Fitting an antibody to a site on antibiotic biosynthesis monooxygenase

A site that combines helices bearing hydrophobic side chains with a polar stretch of strand poses two chemical problems at once. A binder must cover the nonpolar surface while offering partners to the polar groups it takes from water. Here such a site, on an antibiotic biosynthesis monooxygenase from Pseudomonadota, was the target of an antibody Fv.

Target sequence: MIIVAGYLTVDPGQLTTFERAIAEVVDTVRKEDGCLHYSVLAEDRERGRINVTEVWRDQAAVDTHLAQPWIKDLFARVLPLIKSTDAPIYEVVGVRERHG

Starting binder: VH: QVQLLESGGKLVKPGGSLRLSCAASGFTFSNFLMIWIRQAPGKGLEWISYIRQYDGKKIYADSLMGRFTISRDNAKNSLYLQMNSLRTEDTAVYYCARALGFYYLGKVLLFRIDHWGQGTLVTVSS VL: DIVMTQSPLSLPVTPGEPASISCRSSQSVEYFEDYSQLEWYLQKPGQSPQLLIYLVKNRFSGVPDRFSGSGSGTDFTLKISRVEAEDAGVYYCMQFYNDLLTFGGGTKVEIK

Here is the predicted structure of the unmutated complex.
Amino acid sequence: MIIVAGYLTVDPGQLTTFERAIAEVVDTVRKEDGCLHYSVLAEDRERGRINVTEVWRDQAAVDTHLAQPWIKDLFARVLPLIKSTDAPIYEVVGVRERHG
Amino acid sequence: QVQLLESGGKLVKPGGSLRLSCAASGFTFSNFLMIWIRQAPGKGLEWISYIRQYDGKKIYADSLMGRFTISRDNAKNSLYLQMNSLRTEDTAVYYCARALGFYYLGKVLLFRIDHWGQGTLVTVSS
Amino acid sequence: DIVMTQSPLSLPVTPGEPASISCRSSQSVEYFEDYSQLEWYLQKPGQSPQLLIYLVKNRFSGVPDRFSGSGSGTDFTLKISRVEAEDAGVYYCMQFYNDLLTFGGGTKVEIK
């Protein structure tokens, strides 16, 4: 299981542009085989802070996602807007029930 | 305000060693790639090394061939360059810099050097 | 090894006139079509370098709109539509590709 969890920051004046780019793909991403969770949402609009949480079943699901024909266009639109990142990728060894 | 302050530059003899430091402030140090770049007197910019923020992977210019070691201490907001077996051609101003990085499929897709320190002068002379 | 070649080496410019600086790589630096990590920096006399343009064409915060970048593949250009006195200095391109980065040799812009 692969998790991306953390934050991105964009200039506040470009936050709406970032959100529009994500909105065009979010439903497609959530329907991909192996996408268990996908959320990219503004946390603090005045600071341009965006919460990122993605959960993927395995590396193969991530590779398939990143090979989609629209991914390079998405990145070309959003990477220029980013001012800072703190969203590492975690490799998870297991899942357990909450509270037993 | 972002600040990068290099220190440790001085005159050393060929074959000697020197450790440079860079103190960072005004930003979350652990979120950025950190870089050493040098400029010999009257010459252009030459990249030396960078170190990744999460896994600490170190990448070096081929010309340095193991003589220099980059390191970082995220708790102290500090970047270091250990230079060994110094030669006269290592005489340069050494800049600390930060870069915004983004990784995709094991590749760095964003590498933006957006702030540089003032530099520290290293002179290697008999 | 990617070599970045800048031309001209020196560019004397009359204030108010346009300027154009070329940066050419020895091989393609595209990750995918129209996506290259090609940056432009200005080093004013006695100062550290400062970022002007990132990802070929995007102006960094605070950079005037008289600066523009373009190009793809191996050929990249920085243009200044009307040069001002504070634009004097050495301009460097820089590429990042396959974990390695290379600066061009620099173009010295002088105000006549």

All structures and binding outcomes here were computed, and experiments might show something different. Binder residues are marked heavy or light and numbered sequentially along each chain. Each step mutated the reference, meaning the best design so far, and its mutations were discarded unless stated otherwise.

In step 1, the form carrying heavy N31H/V108P and light E33F was predicted to grip the target about as tightly as the start. Light F33 packed against target L66, I71 and F75, where glutamate had made no lasting contact, and heavy H31 hydrogen-bonded to target D86. Lost hydrogen bonds to target T85 and A87 may have offset these gains.

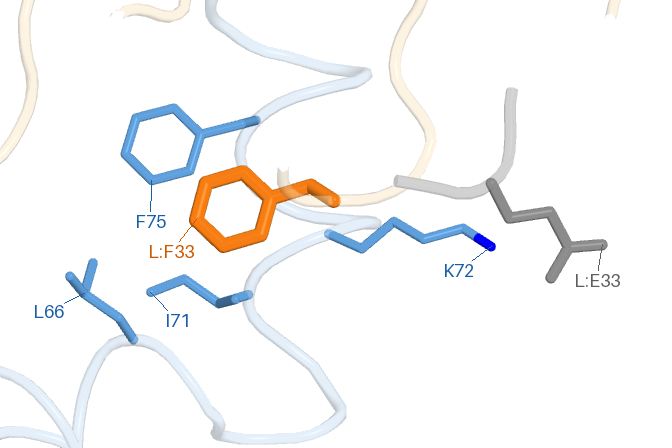
Light E33F beside target L66, I71, K72 and F75, with the old side chain gray, the new one orange and target residues blue. Only one of the repeated predictions is pictured each time, with dashes for its possible hydrogen bonds; some don't hold up in repeat predictions, and the text doesn't count them.

In step 2, heavy N31H/G101F/Y103E made the predicted interaction stronger, and this design became the reference. Heavy H31 still lay against target D86, heavy F101 kept the backbone hydrogen bond to target T85, and heavy E103 only grazed the target. The benefit may have been indirect, since heavy Y54 gained hydrogen bonds to the backbone of target T85 and D86.

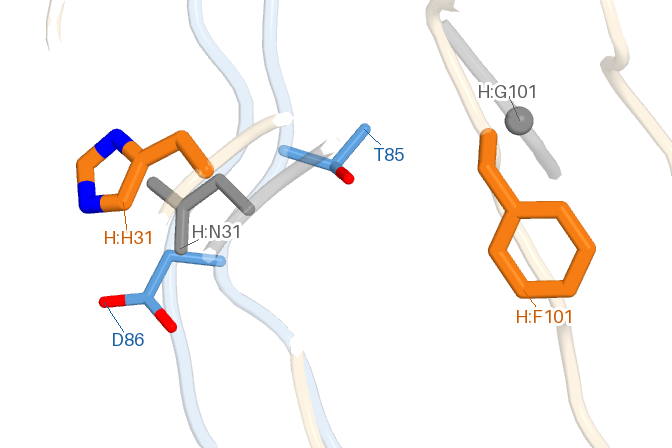
Heavy N31H/G101F with target T85 and D86.

In step 3, heavy F32A/L105W with light Y54F made a far poorer predicted binder. Tryptophan reached beyond leucine's contacts with target V4, W56 and V62, but heavy A32 lost touch with target S84, and light F54 lacked the hydroxyl that had bonded to the backbone of target P80. Heavy Y54 also lost its bonds to the target backbone, so no single cause stood out.

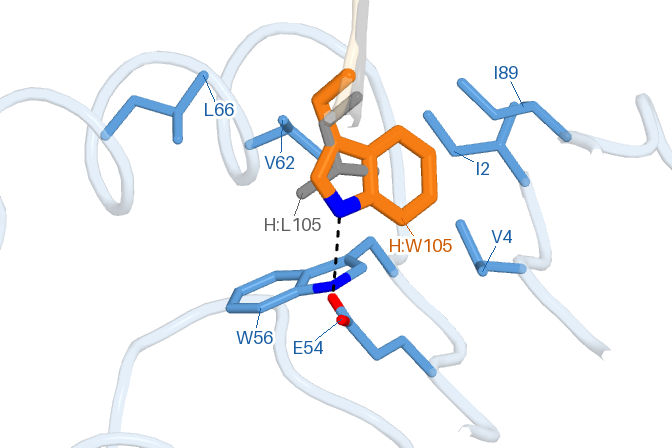
Heavy L105W among target I2, V4, E54, W56, V62, L66 and I89.

In step 4, the heavy S30T/Y54H form gripped about as tightly as the reference in the model. Histidine exchanged tyrosine's hydrogen bonds along target T85 to A87 for a bond to D86 and packing on P88, apparently an even trade. Heavy position 30 stayed out of contact.

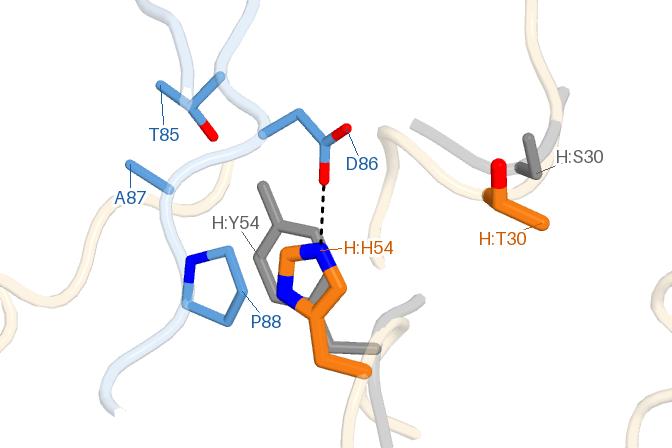
Heavy S30T/Y54H with target T85, D86, A87 and P88.

In step 5, heavy H31N/Y54H left the predicted interaction neither stronger nor weaker. Asparagine rested on target D86 as histidine had, while heavy H54 merely packed against target P88. The tyrosine's hydrogen bonds therefore seemed dispensable.

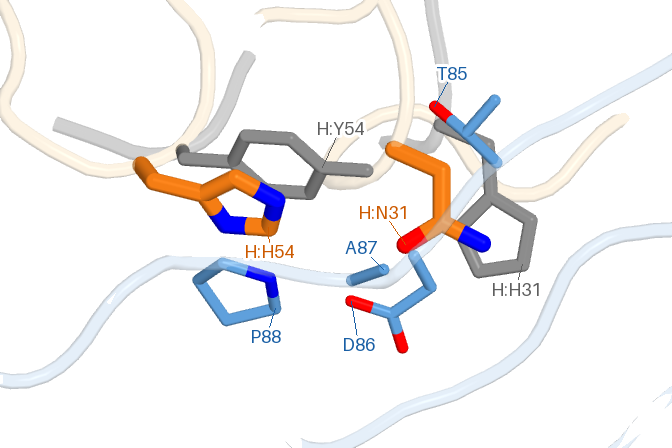
Heavy H31N/Y54H with target T85, D86, A87 and P88.

In step 6, heavy L100V/F101V with light F32E gave a much poorer binder by prediction. Heavy V100 kept target K83 but no longer reached I82 or S84, and heavy V101 retained its backbone bond. Light E32 gave up the ring's packing on target K72 and F75. Lost nonpolar contact was a plausible cause, though no mutation was isolated.

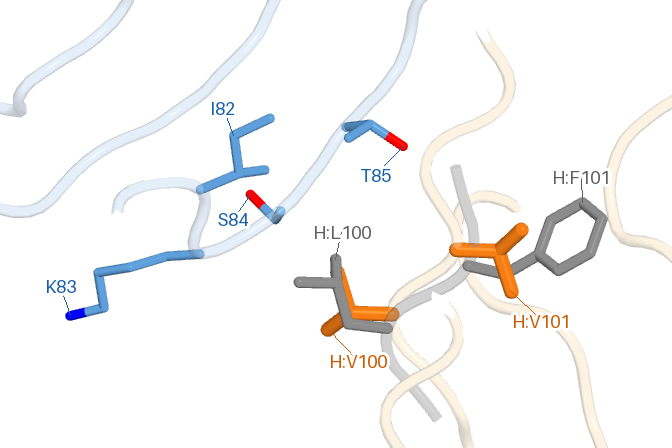
Heavy L100V/F101V along target I82, K83, S84 and T85.

In step 7, the heavy L100V/E103D form was predicted to grip more tightly and became the reference. The contacts did not explain this, as valine again touched only target K83 and aspartate merely brushed target I89. The result did suggest that step 6 had suffered from heavy F101V or light F32E.

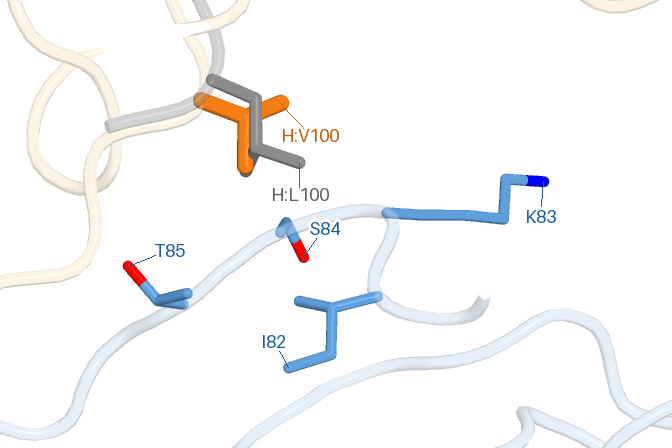
Heavy L100V along target I82, K83, S84 and T85.

In step 8, heavy L105W with light L55G made the computed interaction far weaker. Tryptophan again spread over more surface and hydrogen-bonded to target E54, while glycine removed the packing on target L79 and P80. Either crowding by the large ring or the uncovered hydrophobic patch could have been responsible.

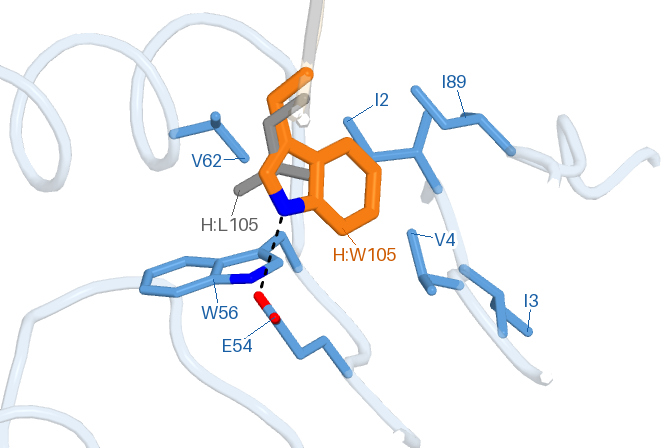
Heavy L105W among target I2, I3, V4, E54, W56, V62 and I89.

In step 9, light F32D/E33F/S36T made a binder predicted to be equivalent to the reference. Light D32 lost target F75, light F33 covered target L66, I71, K72 and F75, and light T36 stayed clear. One aromatic ring seemed to stand in for its neighbor.

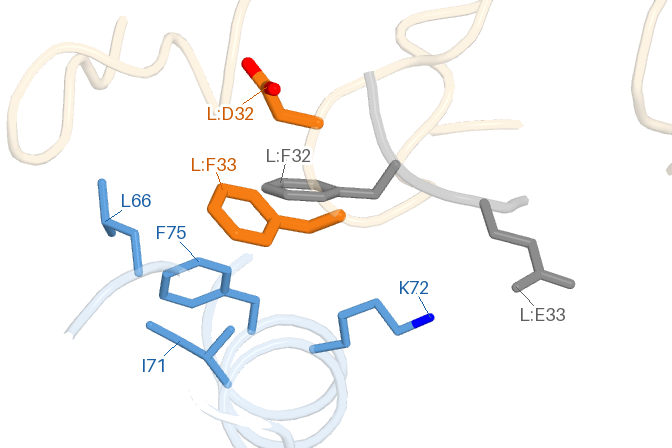
Light F32D/E33F beside target L66, I71, K72 and F75.

In step 10, the heavy F32G/D103Y/L109V form was expected to grip far less tightly. Heavy Y103 gained packing on target I89 and heavy V109 kept target F75 and L79, but heavy G32 lost target S84. As in step 3, a large loss accompanied removal of heavy F32, whose ring may also have supported the binding loops.

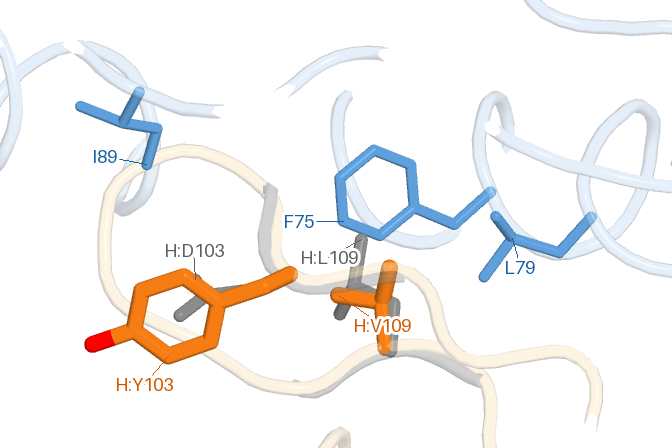
Heavy D103Y/L109V with target F75, L79 and I89.

In step 11, heavy F102Y with light E33F/Y35V strengthened the predicted interaction, giving a new reference. Heavy Y102 preserved the contacts with target L8, L79, I82 and T85, and light V35 still met target L79. Light F33 replaced a barely engaged carboxylate with a ring against target L66, I71, K72 and F75. That suited the helical surface, but light E33F had also appeared in two ties and could not take sole credit.

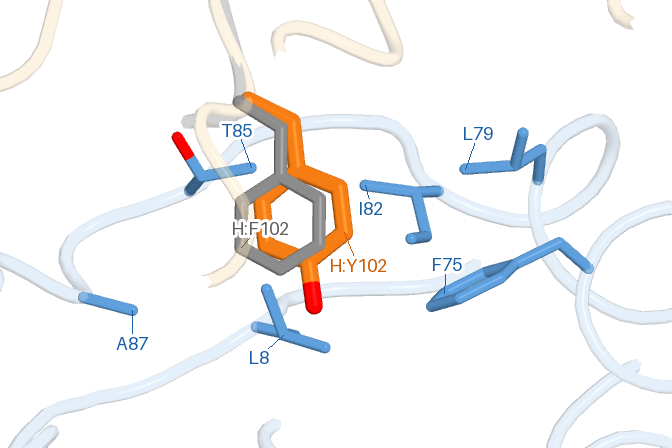
Heavy F102Y among target L8, F75, L79, I82, T85 and A87.

In step 12, heavy Y102Q/D103T made a far poorer binder in the model. Glutamine kept target T85 but lost L8, L79 and I82, whereas threonine gave up only a glancing contact with target I89. The likelier cause was removal of the aromatic ring from a hydrophobic cluster.

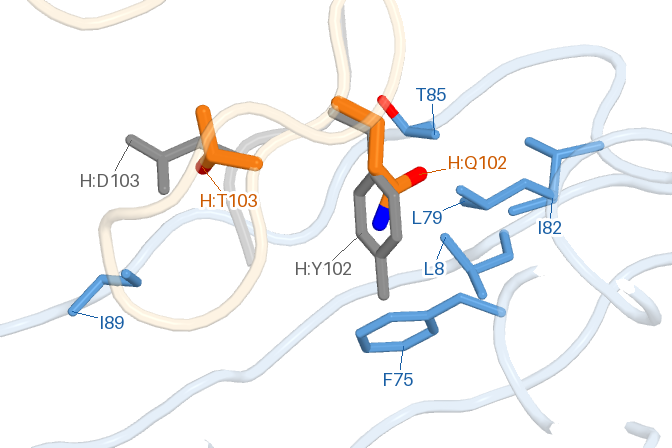
Heavy Y102Q/D103T with target L8, L79, I82, T85 and I89.

In step 13, the form with heavy L109V and light D34E was predicted to grip about as tightly as the reference. Valine still covered target F75 and L79, and glutamate preserved the salt bridge to target K72. This tolerance pointed to heavy F32G or D103Y as the liability in step 10.

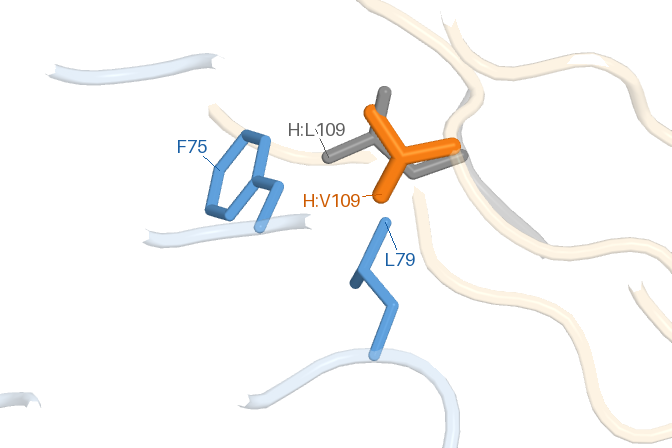
Heavy L109V against target F75 and L79.

In step 14, heavy G106V with light Y54V made the modelled interaction much weaker. Light V54 lost both the packing and the backbone hydrogen bond that tyrosine had made at target P80. Heavy V106 only skimmed target Q59, but its branched side chain may have distorted the loop, since heavy Y104 and K107 lost packing on target H65 and L66, respectively.

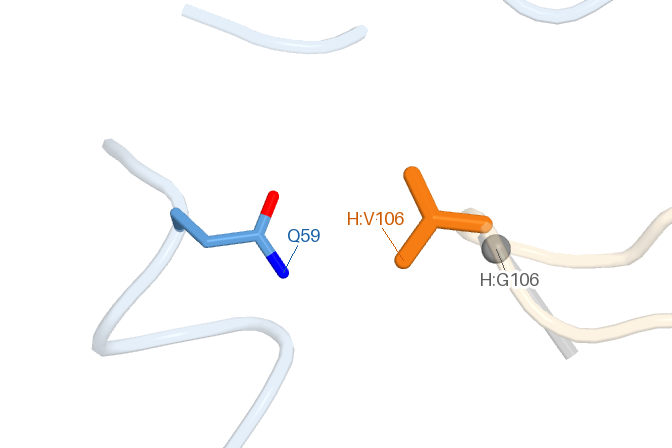
Heavy G106V near target Q59.

In step 15, heavy Y54F/F101Y with light F33Y yielded an equivalent predicted binder. Heavy F54 lost its hydrogen bond to target D86 but kept its packing, and heavy Y101 retained the backbone bond. Light Y33 stayed on the helical patch and bonded to the backbone of target L66. The hydroxyls at these positions appeared to matter little overall.

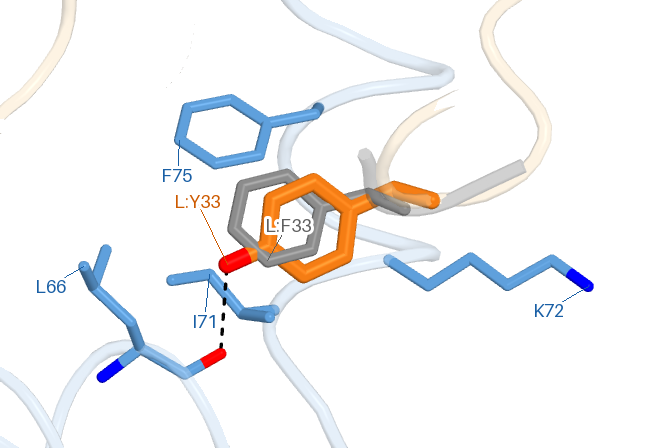
Light F33Y beside target L66, I71, K72 and F75.

In step 16, the form with heavy Y102D/L110H and light F33G was computed to grip far less tightly. Heavy D102 left target L8, L79 and I82, heavy H110 left target L79, light G33 all but vacated the helical patch, and the binder shifted on the target. New hydrogen bonds to the backbone of target T85 and I82 apparently could not repay so much lost hydrophobic burial.

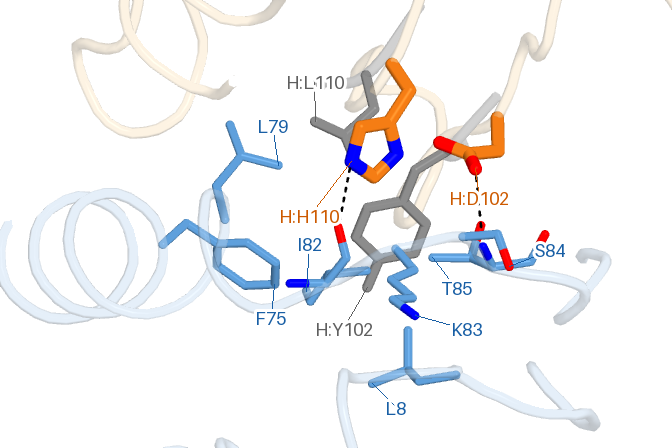
Heavy Y102D/L110H with target L8, F75, L79 and I82 to T85.

In step 17, heavy Y104S/L109Y greatly weakened the predicted interaction. Heavy Y104 had hydrogen-bonded to target E54 and H65 while packing against L66 and F75, a dual role that serine was probably too short to fill. Heavy Y109 kept leucine's contacts with target F75 and L79, although its bulk may also have contributed.

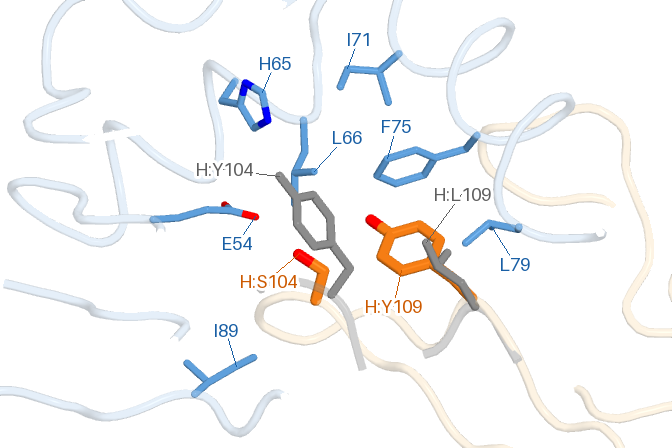
Heavy Y104S/L109Y with target E54, H65, L66, F75 and L79.

In step 18, heavy G106R with light F33Y/D34Y made a poorer predicted binder. Arginine gained a hydrogen bond to target Q59 and a salt bridge to target E91. Light Y34 took over the helical patch, leaving light Y33 disengaged and forfeiting the salt bridge to target K72. That forfeit, or the loss of glycine's flexibility, may have outweighed the new contacts.

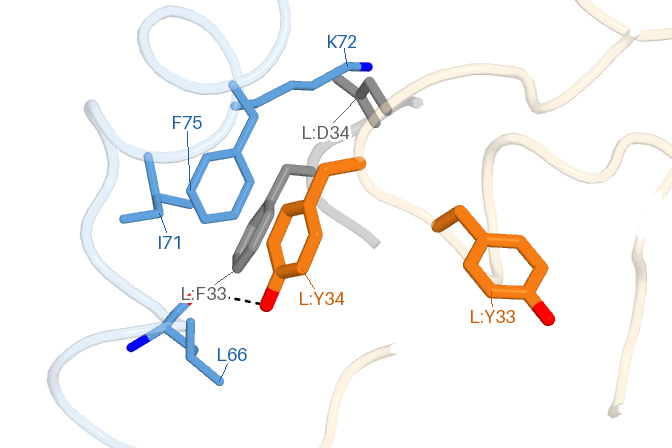
Light F33Y/D34Y beside target L66, I71, K72 and F75.

The best design was that of step 11, predicted to bind far better than the start. It carried heavy N31H/L100V/G101F/F102Y/Y103D and light E33F/Y35V.

Final binder: VH: QVQLLESGGKLVKPGGSLRLSCAASGFTFSHFLMIWIRQAPGKGLEWISYIRQYDGKKIYADSLMGRFTISRDNAKNSLYLQMNSLRTEDTAVYYCARAVFYDYLGKVLLFRIDHWGQGTLVTVSS VL: DIVMTQSPLSLPVTPGEPASISCRSSQSVEYFFDVSQLEWYLQKPGQSPQLLIYLVKNRFSGVPDRFSGSGSGTDFTLKISRVEAEDAGVYYCMQFYNDLLTFGGGTKVEIK

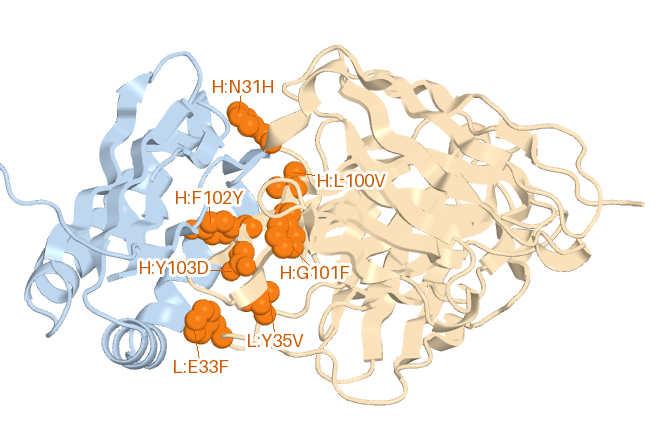
The whole final complex, with the target pale blue, the binder pale orange and side chains that differ from the start as orange spheres.

The predictions favored a binder that covered this target's hydrophobic surface, chiefly with the third heavy-chain loop. That meant an aromatic ring at heavy 102 against target L8, L79 and I82, tyrosine at heavy 104 reaching target E54 and H65, leucine at heavy 105 and 110, and leucine or valine at heavy 109. In the light chain they favored a ring at 33 over target I71 and F75, an acid at 34 facing target K72, and Y54 and L55 around target P80. Heavy V100 and D103 were favored as a pair, while heavy 31 and 54 tolerated changes in hydrogen bonding.

The changes to avoid, all inferred from combined mutations, were small or polar replacements for the rings at heavy 32, 102 and 104, trimming of light Y54 or L55, and added bulk at heavy 105 or 106. New hydrogen bonds did not rescue predicted binding when core nonpolar packing was lost.